# Changing a minibinder's side chains against a clostridial HAD-IA family hydrolase

The surface covered by the binder had two parts: a helical face, where hydrophobic side chains lay among charged and polar ones, and a neighbouring loop rich in charged residues. It belonged to a HAD-IA family hydrolase from Clostridia.

Target sequence: MKYRIAIFDMDGTILNTLEDLADTMNYCLRRYGMPERSLNEIKSFVGNGTRRLVEQAVPKGTDAKSIDEIFTTFIQYYKDHCALKTRPYDGIKEVLEKLKDNGILTAVVSNKADYAVKKLCQEYFDGLFDYSVGDKEGIRRKPYPDSLISVIEHFEAKPDEAVYIGDSEVDYQTAQNAGVDVIMVSWGFREEDFLISIGAEKIIHEPKEILKEMGIDSCA

Starting minibinder, 85 residues: MSLEERKEKLIDKGDEIKEIIDEYVAKVVKLFSEIHEYLDEMKENGADPEEVKLLANLTGGFEENMVEALLDIKDKVEEIQELLQ

Computed backbone of the complex, before any changes:
Amino acid sequence: MKYRIAIFDMDGTILNTLEDLADTMNYCLRRYGMPERSLNEIKSFVGNGTRRLVEQAVPKGTDAKSIDEIFTTFIQYYKDHCALKTRPYDGIKEVLEKLKDNGILTAVVSNKADYAVKKLCQEYFDGLFDYSVGDKEGIRRKPYPDSLISVIEHFEAKPDEAVYIGDSEVDYQTAQNAGVDVIMVSWGFREEDFLISIGAEKIIHEPKEILKEMGIDSCA
Amino acid sequence: MSLEERKEKLIDKGDEIKEIIDEYVAKVVKLFSEIHEYLDEMKENGADPEEVKLLANLTGGFEENMVEALLDIKDKVEEIQELLQ
């Protein structure tokens, strides 16, 4: 077995957070009398931080003060409405169970605040992850490799014993910066053509393919 | 002062604290908006786009963490107010 550790991104990889993000953005847009955005439009805006999402979603020419107010409203509303429609992607829990049954260590790495990562792992994945690292003091955010390295060190492993699974250019770059193999998923917040364009060589389309990439038989 | 009158005063103090938190959230957001403008200015003046991108990601993370921390405190005030009702 080549890998001892499977490390997962959260948003767009193991948790489908898009609808709650879209509902929040559209709540903000309605409150400020602005046109709402489709789910596909919001999907294209996610991944570069909340301020960037707001900037892309508002009408062109919206002044900076209004953007600041909308950003603040987004943060306030999302905090209370982030787990209404958010759910694991179909098949992710089964993959995690199979990895655990095969002695593979599993972790989450996210740019979300560390306490939120731990809370969401408890709420949605109840003991299926062996470790988690969110944004916290002493660890630089992705695409810096700090979080991946911290996971590998926690398990007393080597970078070539770990694989990183993610959905965005940030994840791809993080793996490159850490010297860790990467599996990109097509079901998250980026189109497959975009992932190919940034150099992704391993792109999978269903969670069960993670098992295949790790050399684990997914027999029924 | 009755117990109910004391509870009402504590709820009002909670409202004052939440207003102060909202003011600090606004200050944080304004400060980071100015930082983002400075980063855009650096890019326009020939700074390496990859360096500007990394700085923007770092500063965006600080902004979100600070705002979330302030909102966590605001939530705790709301929980206390609910217990008083």
């Amino acid at each position: 077995m080549k890998y001892r550790i499977a490390i997962f991104d959260m948003d767009g990889t193991i948790l489908n957070t898009l609808e709650d993000l879209a509902d929040t953005m559209n709540y903000c847009l309605r409150r400020y009398g602005m046109p709402e955005r489709s789910l596909n439009e919001i999907k294209s805006f996610v991944g570069n931080g909340t301020r960037r999402l707001v900037e892309q979603a508002v009408p062109k020419g919206t002044d900076a003060k209004s953007i600041d107010e909308i950003f603040t409203t987004f943060i306030q509303y999302y905090k209370d409405h982030c787990a209404l429609k958010t759910r694991p992607y179909d098949g992710i829990k089964e993959v995690l169970e199979k990895l655990k049954d095969n002695g593979i260590l599993t972790a989450v790495v996210s740019n979300k605040a560390d306490y939120a990562v731990k809370k969401l792992c408890q709420e949605y994945f109840d003991g299926l992850f062996d470790y988690s690292v969110g944004d916290k003091e002493g660890i630089r955010r992705k695409p810096y490799p700090d979080s991946l390295i911290s996971v590998i060190e926690h398990f007393e492993a080597k970078p070539d014993e770990a694989v990183y699974i993610g959905d965005s250019e940030v994840d791809y770059q993080t793996a490159q910066n850490a010297g860790v193999d990467v599996i990109m998923v097509s079901w998250g917040f980026r189109e497959e053509d975009f992932l190919i364009s940034i150099g992704a060589e391993k792109i999978i389309h269903e969670p069960k393919e993670i098992l295949k990439e790790m050399g684990i038989d997914s027999c029924a | 002062m009755s117990l109910e009158e004391r509870k009402e005063k504590l709820i009002d103090k909670g409202d004052e604290i939440k207003e102060i938190i909202d003011e600090y959230v606004a200050k944080v957001v304004k400060l980071f908006s100015e930082i983002h403008e400075y980063l855009d200015e650096m890019k326009e003046n020939g700074a390496d786009p990859e360096e500007v991108k990394l700085l923007a990601n770092l500063t965006g993370g600080f902004e979100e963490n600070m705002v979330e921390a302030l909102l966590d405190i605001k939530d705790k005030v709301e929980e206390i107010q609910e217990l008083l009702q």

All structures and outcomes described here came from computation, not from measurement.

The binder's second helix made most of the contacts, supported by its first. Each variant was built on and compared with the parent sequence, meaning the best design up to that point.

## E68I

There was reason to expect that E68I strengthened binding. On the binder's second helix, the glutamate had only grazed target K79, A113 and Y115. Isoleucine packed against target I75 and Y115, suggesting that this patch preferred a hydrophobic side chain to a charge. Although binder D72 lost its hydrogen bond to target Y115, the change was kept.

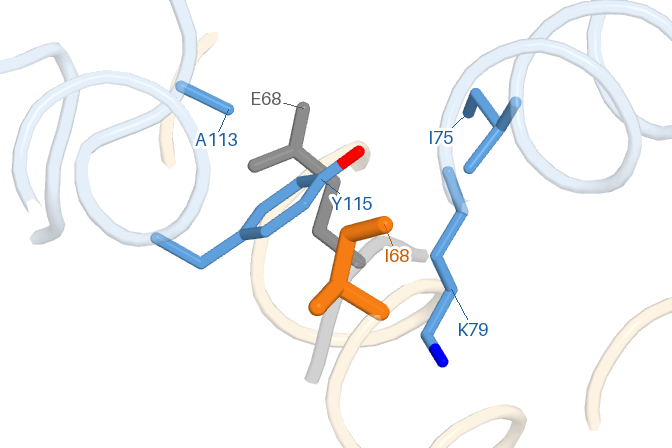
E68I, with the old side chain in gray, the new one in orange, and target I75, K79, A113 and Y115 in blue. These views use one predicted model apiece and draw its polar contacts as dashes; the text goes by what most predictions agree on, which may be fewer bonds.

## L54N + G60L

Against the parent sequence, L54N + G60L was predicted to bind better. On the second helix, binder L54 had rested against target Y144, whereas asparagine hydrogen-bonded to target R140. Binder G60 had hardly reached target R141, whereas leucine lay against target R51, whose side chain offers a hydrocarbon stretch as well as a charge. Either change could have supplied the gain, and both were carried forward.

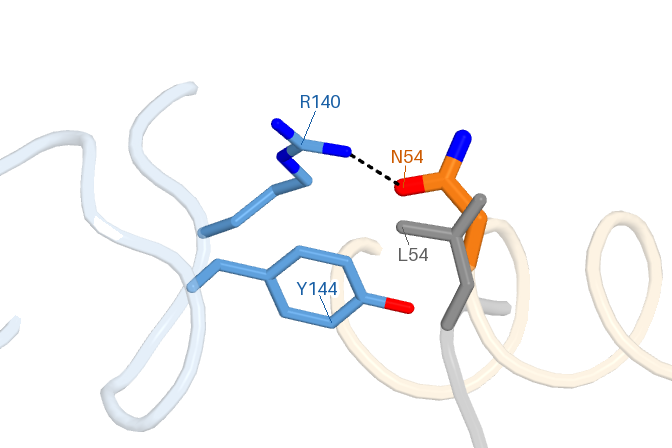
L54N beside target R140 and Y144.

## L58N + V67H

Predicted binding after L58N + V67H was greatly reduced. Binder L58 had packed against target G138, and binder V67 against target I75. The variant could not be placed reliably, so its contacts were unknown. Polar replacements may have spoiled the packing at either site, and neither was kept.

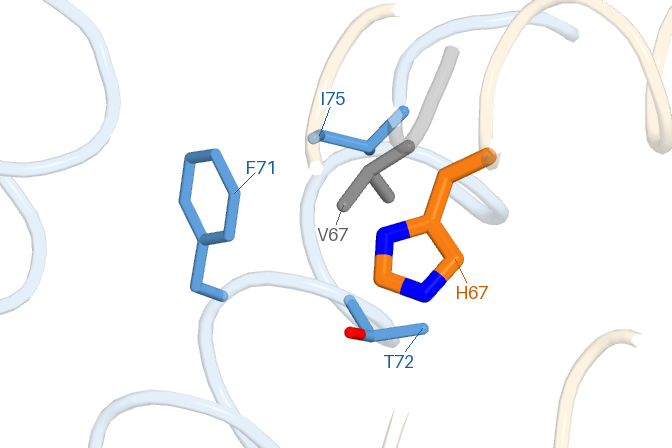
V67H with target F71, T72 and I75.

## N65R

N65R was expected to make binding neither stronger nor weaker. Binder N65 had hydrogen-bonded to D135 and packed against K136 and E137 in the target's loop. Arginine kept these partners and formed a salt bridge with D135, but binder F62 lost its packing against the same loop. Gains and losses may have cancelled, and the parent sequence stood.

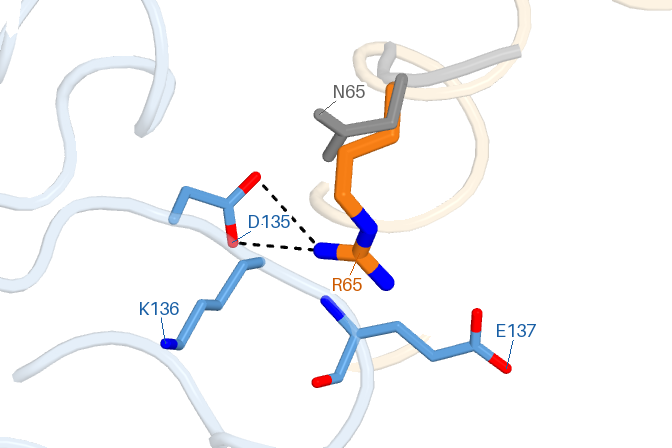
N65R beside target D135, K136 and E137.

## E63Y

Compared with the parent sequence, E63Y was computed to bind far worse. Binder E63, on the second helix, had formed a salt bridge with target R51 and packed against target F71. No dependable arrangement emerged for the variant, which was dropped. A bulky, rigid ring may have fitted poorly between those neighbours.

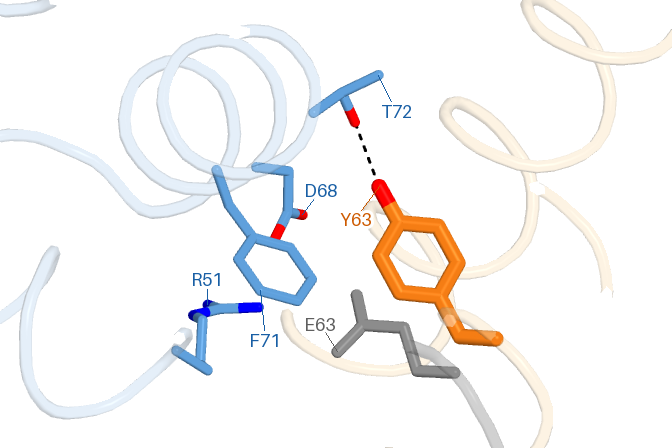
E63Y among target R51, D68, F71 and T72.

## N65K

Modelled binding after N65K fell sharply. Lysine formed a salt bridge with target E137 but gave up the asparagine's contacts with target D135 and K136. Binder E64 also lost its salt bridge to target R141. Since arginine had been tolerated, positive charge alone was an unlikely cause, and losing hold of D135 seemed more plausible. Asparagine stayed.

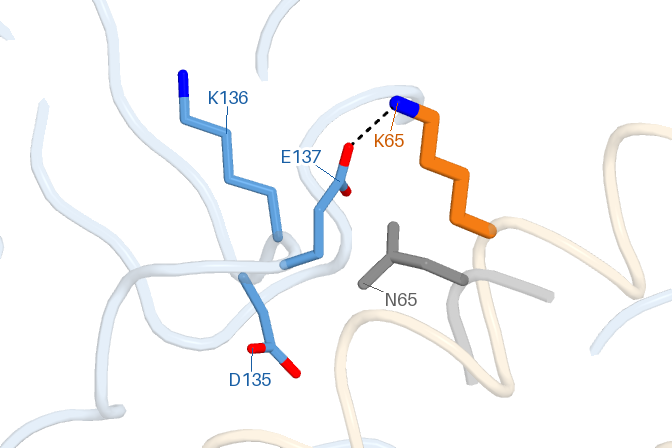
N65K with target D135, K136 and E137.

## V25N + V29Y

There were grounds to expect weaker binding from V25N + V29Y, both on the first helix. Binder V25 had packed against target T72, while asparagine found no lasting partner. Tyrosine preserved the packing of binder V29 against target D68 and F71, adding hydrogen bonds to target T72 and the D68 backbone. Elsewhere, however, binder E64 lost its hydrogen bond to target T50. The new bonds apparently did not repay the losses, and the pair was discarded.

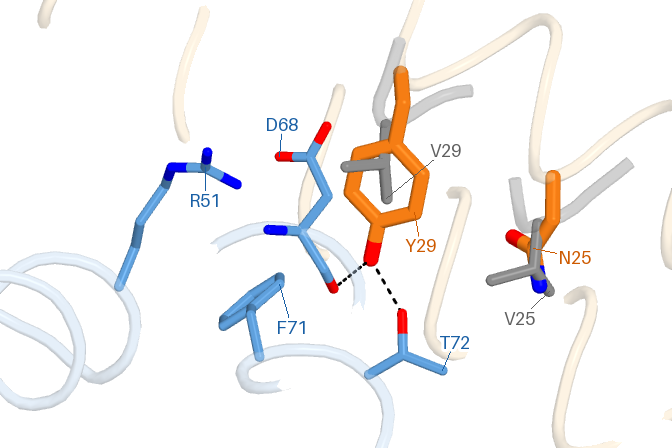
V25N + V29Y near target R51, D68, F71 and T72.

## L71F

Relative to the parent sequence, L71F gave better predicted binding. Leucine on the binder's second helix had touched target I75 and Q76. Phenylalanine kept both and also reached target T72 and K79. The broader ring probably covered more of the target helix, and it joined the parent sequence.

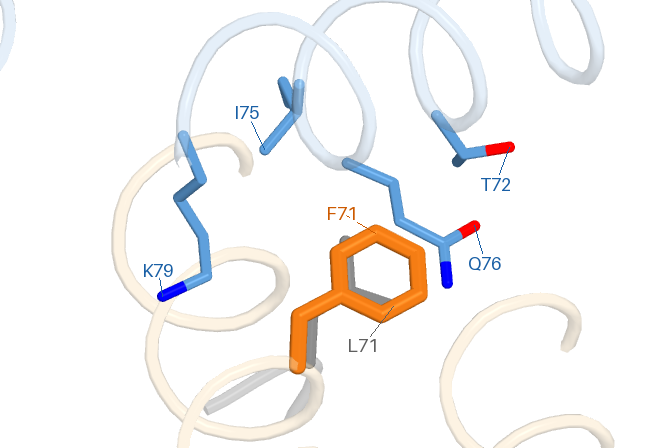
Binder L71F against target T72, I75, Q76 and K79.

## N65K + I68T

After N65K + I68T, computed binding was much weaker. The changes replaced binder N65, which had hydrogen-bonded to target D135, and binder I68, which had packed against target Y115. No trustworthy complex was obtained, and neither change was kept. Lysine had already done badly alone, so any additional cost of the smaller, more polar threonine remained unknown.

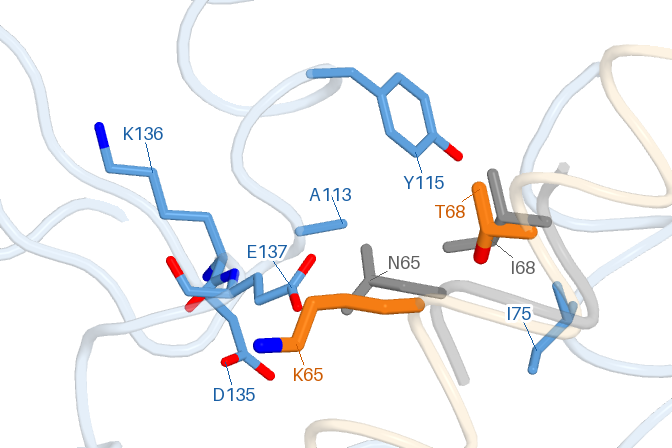
N65K + I68T with target I75, A113, Y115, D135, K136 and E137.

## E63Q + F71H

There was reason to expect that E63Q + F71H weakened binding greatly. Glutamine removed the charge that had paired with target R51, and histidine put a more polar ring where binder F71 had covered target T72, I75, Q76 and K79. The variant's placement was too uncertain to show which mattered, and it was set aside.

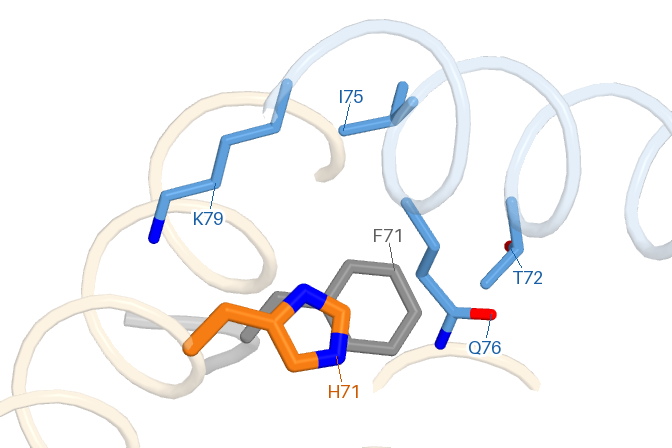
Binder F71H with target T72, I75, Q76 and K79.

## K30R + E63Q

Set against the parent sequence, K30R + E63Q was predicted to bind better. On the first helix, binder K30 had lacked a steady partner, whereas arginine formed a salt bridge with target D68. Binder Q63 still packed against target F71, without the glutamate's salt bridge to target R51. Meanwhile, binder S33 gained hydrogen bonds to target R51 and D68.

Both changes were kept, although neither could be credited alone. The charge at binder position 63 was evidently dispensable here, which made histidine the likelier problem in the preceding variant.

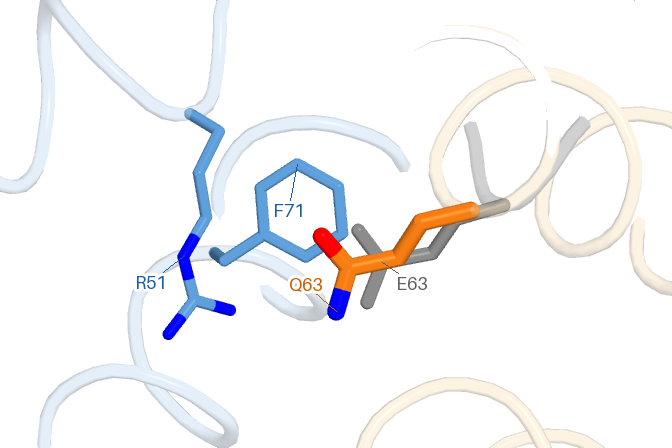
E63Q beside target R51 and F71.

## V67A

Predicted binding after V67A dropped steeply. Valine had packed against target I75, which the shorter alanine scarcely reached. Contacts also shifted farther away, with binder V29 leaving target F71 and binder N54 losing its hydrogen bond to target R140. Valine, which was retained, probably helped seat the whole binder.

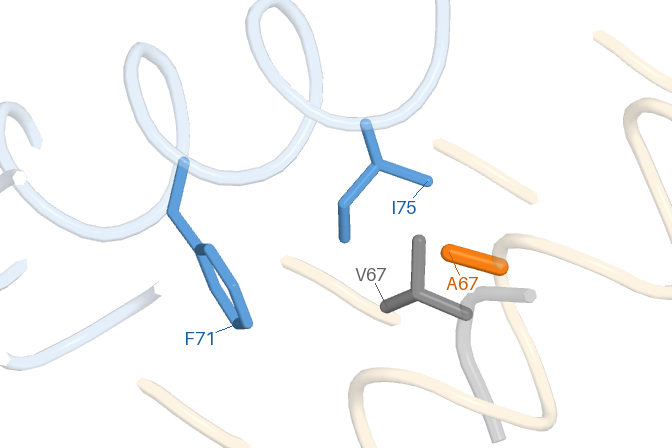
V67A facing target F71 and I75.

## L60G

L60G was expected to weaken binding. Restoring the original glycine removed the packing against target R51 and left only a glancing contact with target R141. Binder E64 also lost its salt bridge to R141. This reversal isolated the value of leucine, which may have come from both packing and its greater tendency to form a helix. Leucine stayed.

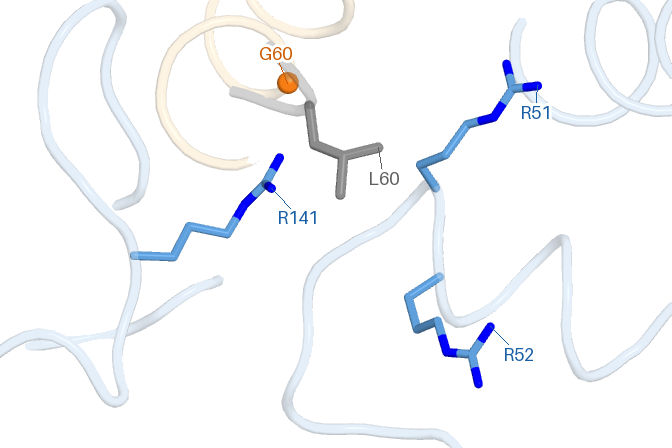
L60G near target R51, R52 and R141.

## N57L

In comparison with the parent sequence, N57L had worse modelled binding. Binder N57 had nestled against target R140, R141 and Y144 and hydrogen-bonded to the R141 backbone. Leucine, whose side chain cannot make that bond, touched only Y144, and binder N54 lost its hydrogen bonds to the loop as well. The site seemed to suit a small polar group, and the change was rejected.

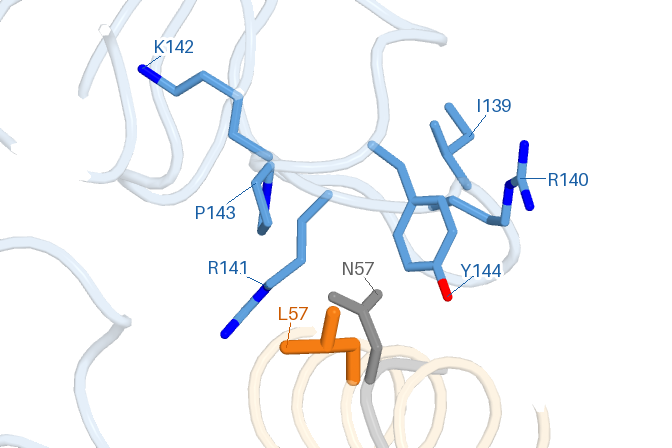
N57L beside the target stretch from I139 to Y144.

## E64Y + K74I

Following E64Y + K74I, predicted binding was far poorer. Binder E64 had linked both parts of the site, hydrogen-bonding to target T50, packing against target F71 and pairing with target R141, despite the like charge of target D135 nearby. Binder K74 had merely brushed target Q76. Losing the glutamate was therefore the likelier cause, but no reliable complex was available to support this. Neither change was kept.

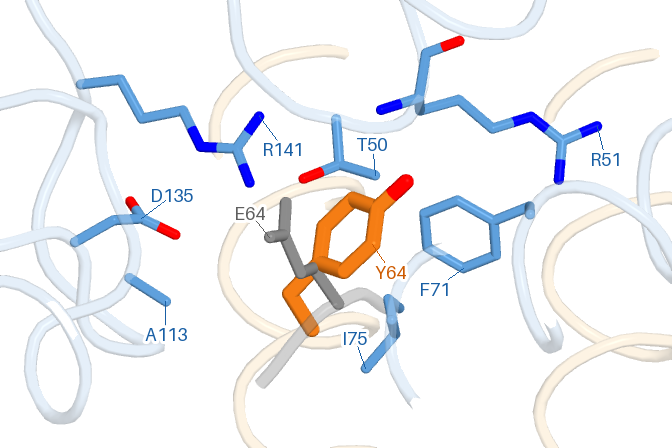
E64Y laid onto the earlier design's pose, with target residues including T50, F71, D135 and R141.

## L60Y + G61Q

There were grounds to expect much weaker binding from L60Y + G61Q. Tyrosine kept the leucine's contact with target R51, reached target F71 and hydrogen-bonded to target E55. Where glycine had skimmed the loop, glutamine hydrogen-bonded to target D135 and the backbone of target K136 and I139.

These local gains did not explain the result. Binder S33 and N54 lost their hydrogen bonds to target R51 and R140, respectively, so the added bulk may have displaced the binder. The parent sequence was retained.

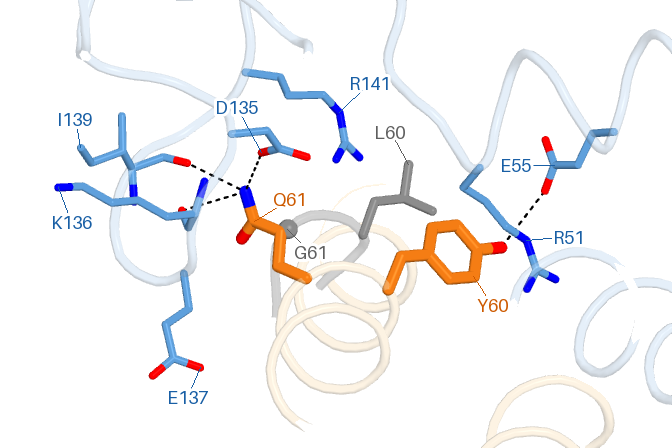
L60Y + G61Q among target residues including R51, E55, D135, K136 and I139.

## The resulting design

The best design combined K30R + L54N + G60L + E63Q + E68I + L71F. It was predicted to bind far better than the starting design, with a confidently modelled interface.

Final sequence: MSLEERKEKLIDKGDEIKEIIDEYVAKVVRLFSEIHEYLDEMKENGADPEEVKNLANLTLGFQENMVIALFDIKDKVEEIQELLQ

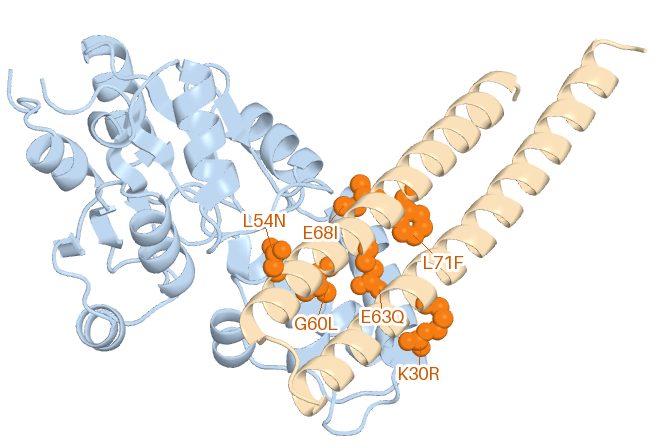
The final complex, with the target in pale blue, the binder in pale orange and the changed side chains as orange spheres.

## What this target wanted from a binder

Near target I75 and Y115, the predictions favored hydrophobic binder side chains: valine at 67, isoleucine at 68 and phenylalanine at 71. They also favored leucine at binder position 60, against target R51. Beside this patch, binder D72 and D75 paired with target K79, although neither was varied.

Along the charged loop, they favored well-placed polar groups: binder N57 for the backbone of target R141, binder N65 (or arginine) for target D135, and probably binder E64 for target T50 and R141. Binder R30, N54 and Q63 were supported only as members of paired changes.

The predictions argued against shrinking binder positions 60 or 67, and against leucine at 57, tyrosine at 63 or lysine at 65. With less certainty about the individual changes, they also disfavored polar replacements at hydrophobic contacts and extra bulk at binder positions 60 and 61, even when that bulk brought new hydrogen bonds.